Side-chain replacements in a minibinder against a photolyase/cryptochrome domain

The surface covered by the binder ran across a strand of the target and onto the neighbouring helices and loops, mixing exposed backbone with hydrophobic and charged side chains. It belonged to a photolyase/cryptochrome alpha/beta domain-containing protein from Quadrisphaera setariae, and the 76-residue minibinder met it mainly with its first helix. All structures and effects described here came from computational prediction, and none was measured.

Target sequence: MRALGAAPTIAGVPRVVWLREDLHLSGNAAVGAAVAGAVADGDGRVVVLVPVEDERWASLPPQERARRLAVLRDLDDKVDGQLLFQHGDPAVVVPPVVRAAGATHVHVLGTGRPDDVATEEAVRSALDVPLVVHSDDDERGDRRDDALAALGRATFWMPVACHGYPAAP

Starting binder sequence: MKVEYTQEEVDNIMENFQIRLKFFLEEAKLNGKIVKKKDLIKEFEKFLERLHFRYSEEFRKELEKRVEEYIEEVLK

This is the structural model for those sequences.
Amino acid sequence: MRALGAAPTIAGVPRVVWLREDLHLSGNAAVGAAVAGAVADGDGRVVVLVPVEDERWASLPPQERARRLAVLRDLDDKVDGQLLFQHGDPAVVVPPVVRAAGATHVHVLGTGRPDDVATEEAVRSALDVPLVVHSDDDERGDRRDDALAALGRATFWMPVACHGYPAAP
Amino acid sequence: MKVEYTQEEVDNIMENFQIRLKFFLEEAKLNGKIVKKKDLIKEFEKFLERLHFRYSEEFRKELEKRVEEYIEEVLK
Repeated sequence: MRALGAAPTIAGVPRVVWLREDLHLSGNAAVGAAVAGAVADGDGRVVVLVPVEDERWASLPPQERARRLAVLRDLDDKVDGQLLFQHGDPAVVVPPVVRAAGATHVHVLGTGRPDDVATEEAVRSALDVPLVVHSDDDERGDRRDDALAALGRATFWMPVACHGYPAAP
Repeated sequence: MKVEYTQEEVDNIMENFQIRLKFFLEEAKLNGKIVKKKDLIKEFEKFLERLHFRYSEEFRKELEKRVEEYIEEVLK
């Protein structure tokens, strides 16, 4: 049995989840890992970051943009309105968010596609903390229910100030 | 220290709201809805009500100033 309060425990150390095309919480290995780590490390704080590249967004067919807007609205509701959008290249966007949050890990769902791998490497090179790349193959079928239950222990937030959250509900 | 937020934190939140507003406007356009200044102000108020952090009146006033300027620009 490990000693209670063993160093170097840092209460309230948050995790960042970097979402790309995987705009969902349930069944998302990166989200599940971020929540589990945040709960294990402290108060369960998780930043859910969605980089938005204007040119890529504008290039989508109107029907696809409409679909993504609906998905993003649903996602935002599930994180109590705390979804964090940032404009730009992930390699430029992710590191400042990590620093503002005081996060110790960044989690992303990998796709294996060469362009996505290249982006992951650019982000990793710009980070002072680990980028953990996950795969959907890492989850068993029944763990979706467990992951959803774990989400109830998470506190989603935007890293505006690392001081003082509102009083717990 | 008396500062409860950094300029970078304000910039991050402002950028987040700007993107949210762009999405709101795009959705309204898709639905053929006319958007007025009061609708955008309501979106900002909803955004503030959902923030999970304490903020000073100074922070709120700075954000309100930037948001009003942005809304005016968008509605031109």

Each mutant was built on the best design so far and compared with it. Replacements always refer to the binder.

The first mutant was F53->Q, in a binder loop where the phenylalanine rested against the target's V160. It scored about level with the starting design and was not kept. The glutamine found no steady partner, which suggested that this hydrophobic contact contributed little.

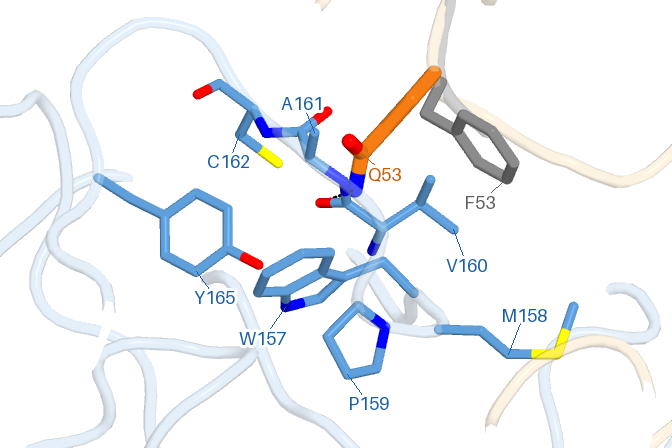
F53->Q near target residues M158, V160 and C162, with the old side chain in gray, the new one in orange and the target's residues in blue. The close-ups each come from a single predicted structure, whose polar contacts are dashed; some don't hold up in repeat predictions, and the text doesn't count them.

E26->R changed a first-helix glutamate that formed a salt bridge with the target's R65, hydrogen-bonded to W57 and packed against W57 and L69. The modelled interface deteriorated sharply, and the binder could no longer be placed reliably. Putting a positive charge beside R65 probably turned an attraction into a repulsion.

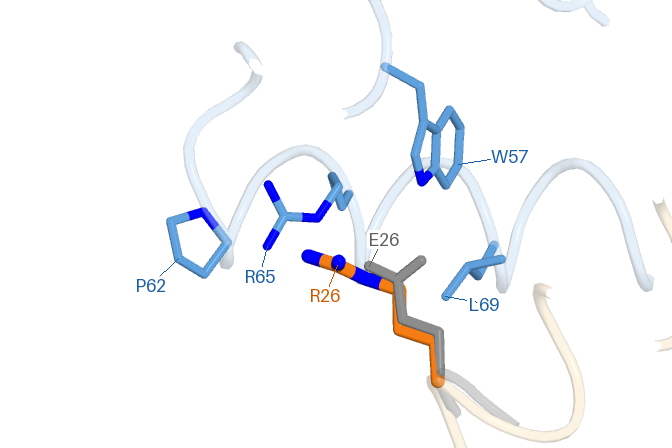
E26->R laid onto the earlier design's pose, with target residues W57, R65 and L69.

R20->F/H52->L came next. Binder R20 paired with the target's D76, hydrogen-bonded to the backbone of G81 and L83, and lay against F85. Binder H52 touched the target's D80 and Q82 and bonded to the F156 backbone. The mutant scored far below the starting design, with no dependable pose. Phenylalanine cannot supply arginine's charge or hydrogen bonds, a plausible cause, although the two replacements were not separated.

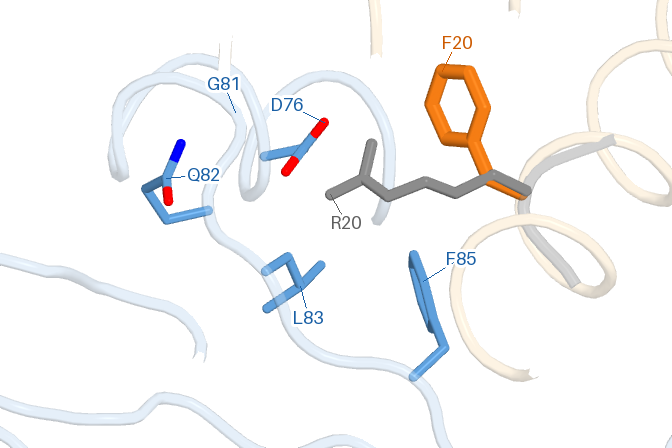
R20->F overlaid on the earlier pose, beside target residues D76, G81, L83 and F85.

In R50->W/F59->Y, the second-helix arginine had packed against the target's G81 and bonded through its backbone to Q82, while the third-helix phenylalanine had touched V160. The modelled interaction became much weaker, and the binder's position was uncertain. A bulky indole may have fitted poorly against the G81 loop, or the added hydroxyl may have been unwelcome near V160.

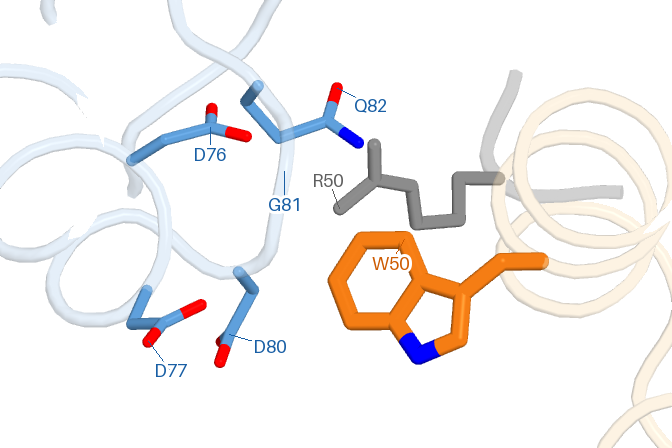
R50->W with target residues D76, D80, G81 and Q82.

E15->R/L30->F altered two distant points on the first helix. The glutamate lay against the target's Q86 and H87 and bonded to the H87 backbone, and the leucine touched A66. The modelled interface held roughly steady, so the starting design was retained. Arginine only grazed the target's P166, while phenylalanine covered Q63 and A66. The pose shifted and binder Y5 and N12 found new contacts, which may have offset those lost.

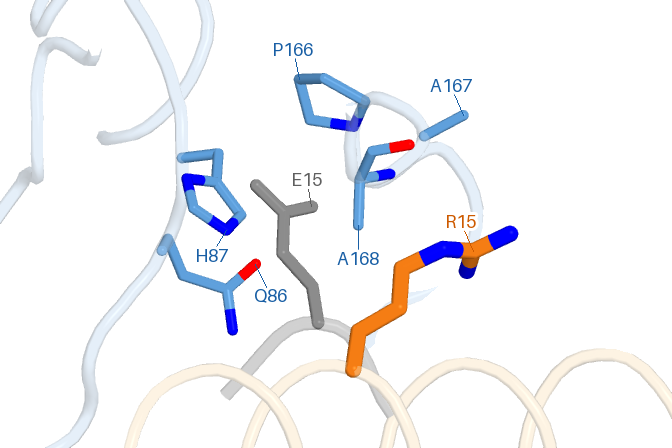
E15->R near target residues Q86, H87 and P166.

E26->N put a shorter, neutral amide in place of the glutamate that engaged the target's W57, R65 and L69. This mutant fell far below the starting design and gave no trustworthy pose. Since neutralising the charge was damaging, as reversing it had been, the position seemed to need glutamate's negative charge, its reach, or both.

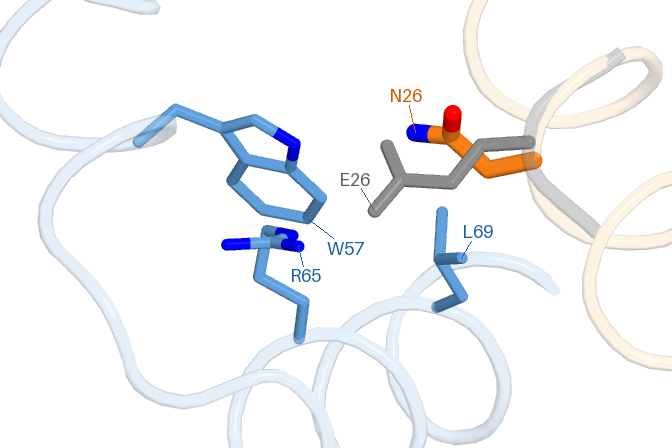
E26->N superimposed on the earlier pose, with target residues W57, R65 and L69.

H52->Y replaced the loop histidine that met the target's D80, Q82 and F156. The modelled interaction was essentially unchanged, and the replacement was set aside. Tyrosine made no lasting contact, so the histidine's interactions appeared dispensable. This pointed to R20->F as the likelier source of harm in the earlier pair.

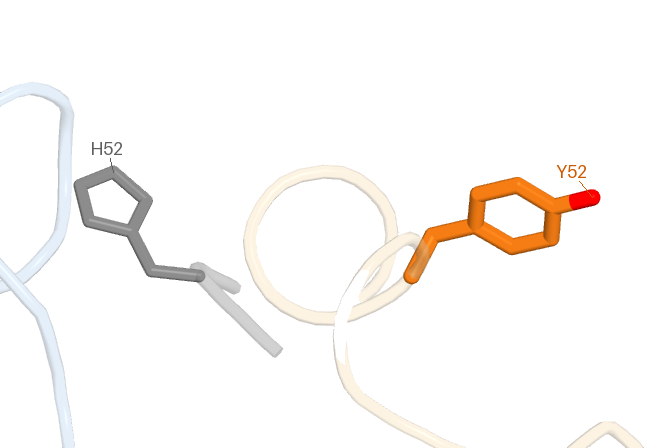
H52->Y with the old binder laid onto the new pose, and no target residue near enough to be drawn.

E15->Y changed only the glutamate beside the target's Q86 and H87. The modelled interface improved, making this the best design so far. Tyrosine preserved both contacts and the hydrogen bond to the H87 backbone, and also reached the target's A167, A168 and P169. These small nonpolar residues probably suited an aromatic ring. The pose moved as well, bringing binder E27 against the target's L69 and binder L30 against P62 and R65, while a few other contacts lapsed.

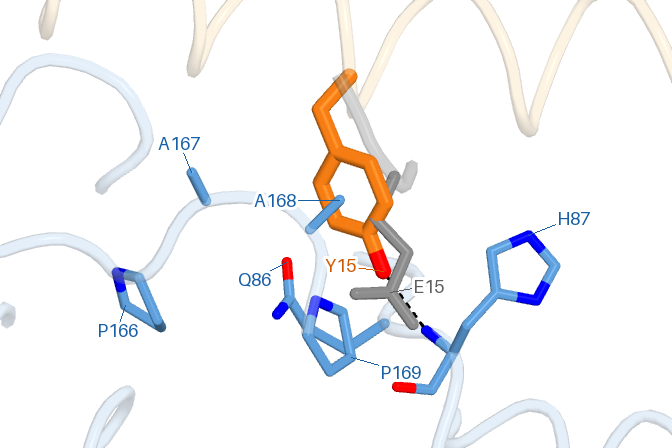
E15->Y with target residues Q86, H87, A167, A168 and P169.

N16->D was made on the Y15 design, where the asparagine bonded to the backbone of the target's F85 and touched V160. The modelled interaction weakened greatly. Aspartate merely brushed the target's L83, F85 and M158, and the hydrogen bond was gone. In this pose, the carboxylate may have been left near nonpolar groups without a partner.

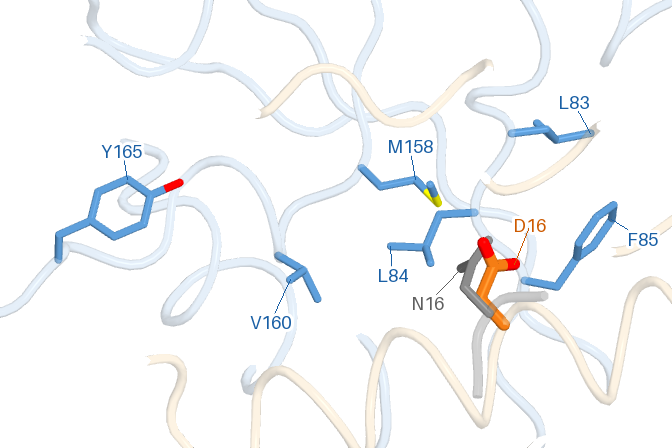
N16->D among target residues L83, F85, M158 and V160.

N12->F/R20->I replaced an asparagine then resting on the target's Y165, along with the arginine that engaged D76, G81, L83 and F85. The result scored far below the Y15 design, and no reliable placement emerged. A hydrophobic residue at binder position 20 had again accompanied a large loss, consistent with a need for arginine's polar network, though F12 could have contributed.

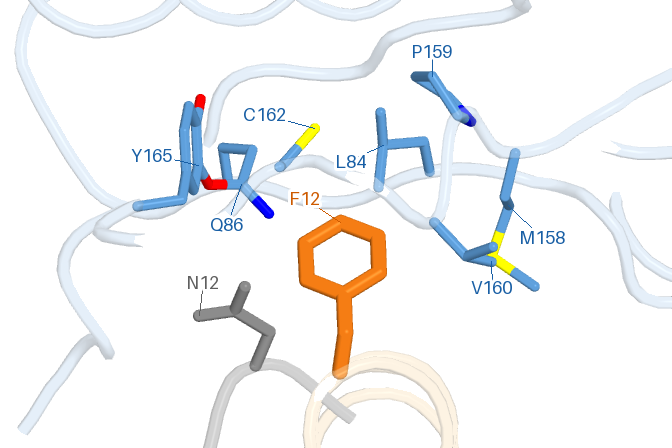
N12->F with target residues L84, Q86, V160 and Y165.

L30->M exchanged the leucine lying against the target's P62, R65 and A66 for a more flexible side chain. The modelled interface deteriorated markedly. Methionine touched the target's R65, A66 and L69, and binder E27 lost its contact with L69. These modest changes did not explain so large a drop.

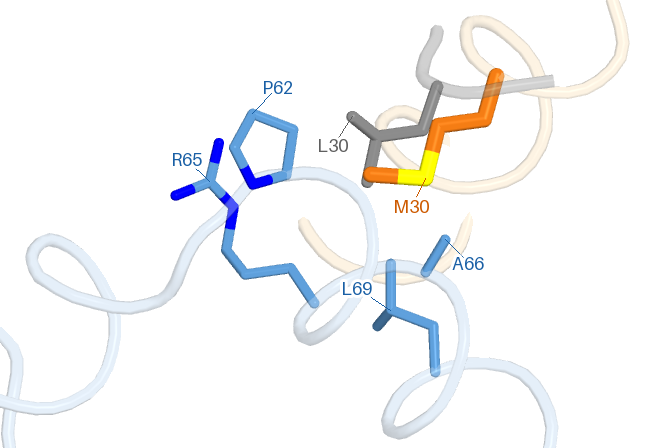
L30->M beside target residues P62, R65, A66 and L69.

Y15->N/I19->T involved neighbouring turns of the first helix. The tyrosine spanned the target's Q86, H87 and A167 to P169 and bonded to the H87 backbone, while the isoleucine packed against F85 and H87. The mutant scored above the Y15 design and became the best design so far. Asparagine kept the backbone bond and added a hydrogen bond to Q86. Threonine packed against the target's V52 and F85 and also bonded to the H87 backbone. The pose shifted, letting binder E8 touch the target's P96 and pair with R99. Smaller polar side chains may have seated the helix better along the strand, but neither replacement could be credited alone.

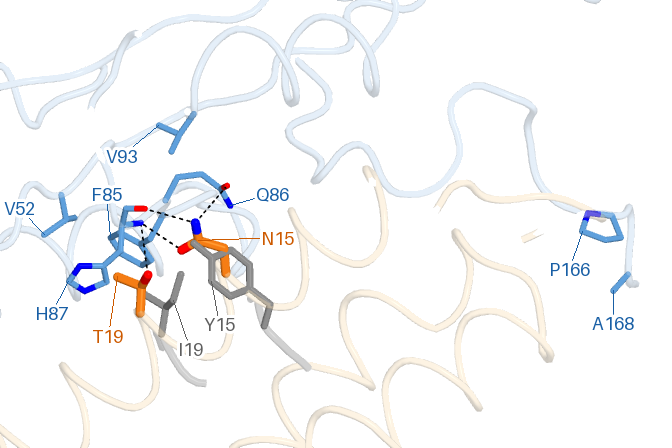
Y15->N/I19->T with target residues V52, F85, Q86 and H87.

K22->I/E27->V followed on that design. The lysine scarcely reached the target's H87, whereas the glutamate formed a salt bridge with R73 and packed against L69. The modelled interaction was far weaker. Isoleucine had no steady partner, valine only skimmed L69, and binder E26 lost its packing against the target's W57. The missing salt bridge was the most evident explanation, although it was not tested separately.

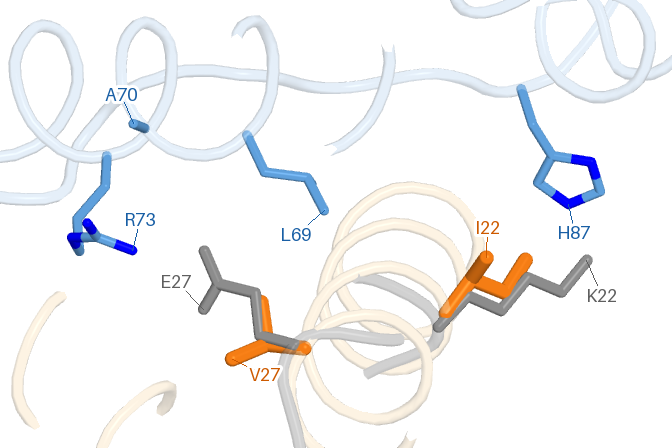
K22->I/E27->V near target residues L69, R73 and H87.

Y5->V shortened a residue near the binder's amino terminus that had only a glancing contact with the target's H163. It scored below the best design so far. Valine lightly touched the target's V160, and binder L51 lost contact with M158. The tyrosine may have helped to position other parts of the binder, since its own contact offered little explanation.

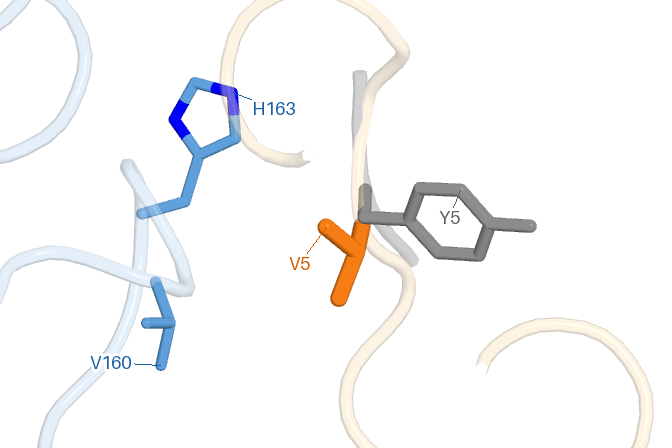
Y5->V with target residues V160 and H163.

N12->I/N16->D changed two asparagines. Binder N12 now packed against the target's P96, bonded to its backbone, and used its own backbone to bond to Q86. Binder N16 touched the target's L84 and bonded to the backbone of L83 and F85. The modelled interface improved, and this became the best design so far. Isoleucine kept the Q86 bond and settled against the target's L84, P96 and V97, a hydrophobic patch well suited to it. Aspartate retained the L84 contact and the F85 bond, which it had lacked in the Y15 design. Its effect therefore seemed to depend on the pose and its neighbours, and whether it helped here or was merely tolerated remained open.

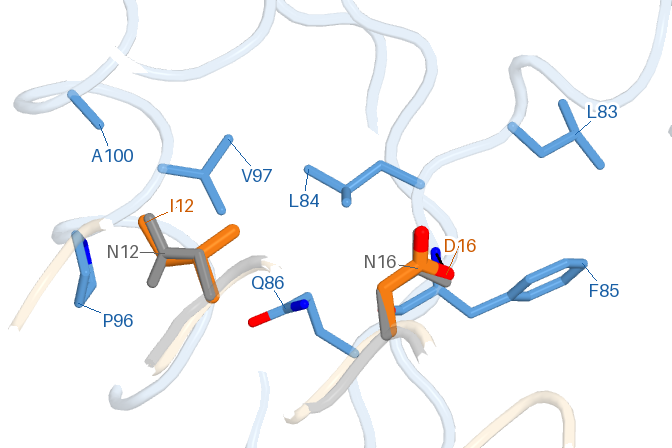
N12->I/N16->D with target residues L84, F85, Q86, P96 and V97.

L30->G/R54->I replaced the leucine touching the target's A66 and a loop arginine lying against Y165. The mutant scored on a par with the best design so far and was not adopted. Glycine made no steady contact, isoleucine kept the one with Y165, and binder F53 gained contact with V160. Either the leucine's packing mattered little by then, or the other changes made up for it.

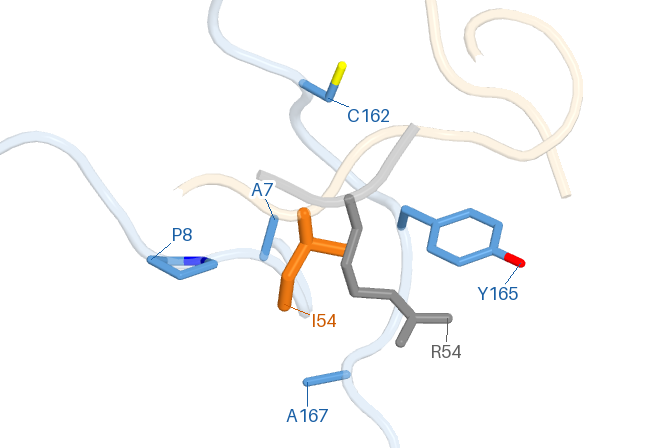
R54->I near target residues C162, Y165 and A167.

The best design overall carried N12->I/E15->N/N16->D/I19->T relative to the start. It scored far above the starting design, and its interface was predicted with confidence.

Final binder sequence: MKVEYTQEEVDIIMNDFQTRLKFFLEEAKLNGKIVKKKDLIKEFEKFLERLHFRYSEEFRKELEKRVEEYIEEVLK

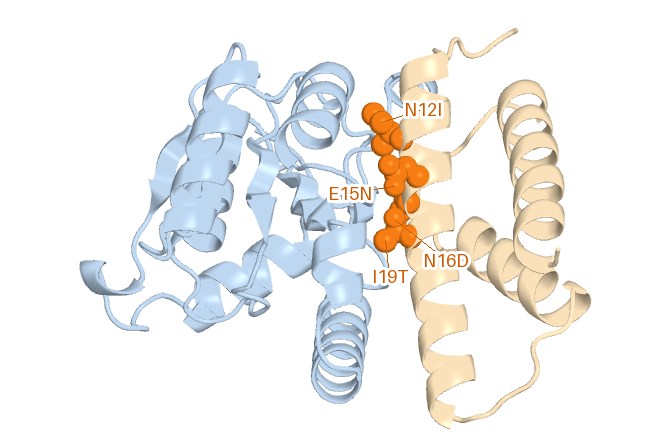
The whole final complex, with the target in pale blue, the binder in pale orange and the side chains that differ from the start as orange spheres.

Taken together, the predictions favored a helix laid along the target's L84 to H87 strand. Small polar side chains at binder positions 15, 16 and 19 hydrogen-bonded to the exposed backbone, and a branched hydrophobic residue at position 12 covered the target's L84, P96 and V97. Binder F23 lay among the target's V52, W57, L69, L72 and F85 in both the starting and final designs, though it was never varied. Around these contacts, the predictions favored complementary charges: binder R20 facing the target's D76, E26 facing R65 and E27 facing R73, with E8 also pairing with R99.

The predictions argued most directly against reversing or removing the charge at binder position 26, and, through paired replacements, against hydrophobic residues at positions 20 and 27. Valine at position 5, methionine at 30 and the combination of W50 with Y59 were also disfavored, while loop positions 52 to 54 tolerated the replacements that left the rest of the interface in place. Aspartate at position 16 was favored only in the company of I12, N15 and T19, so the residues facing the target's strand were best chosen as a set.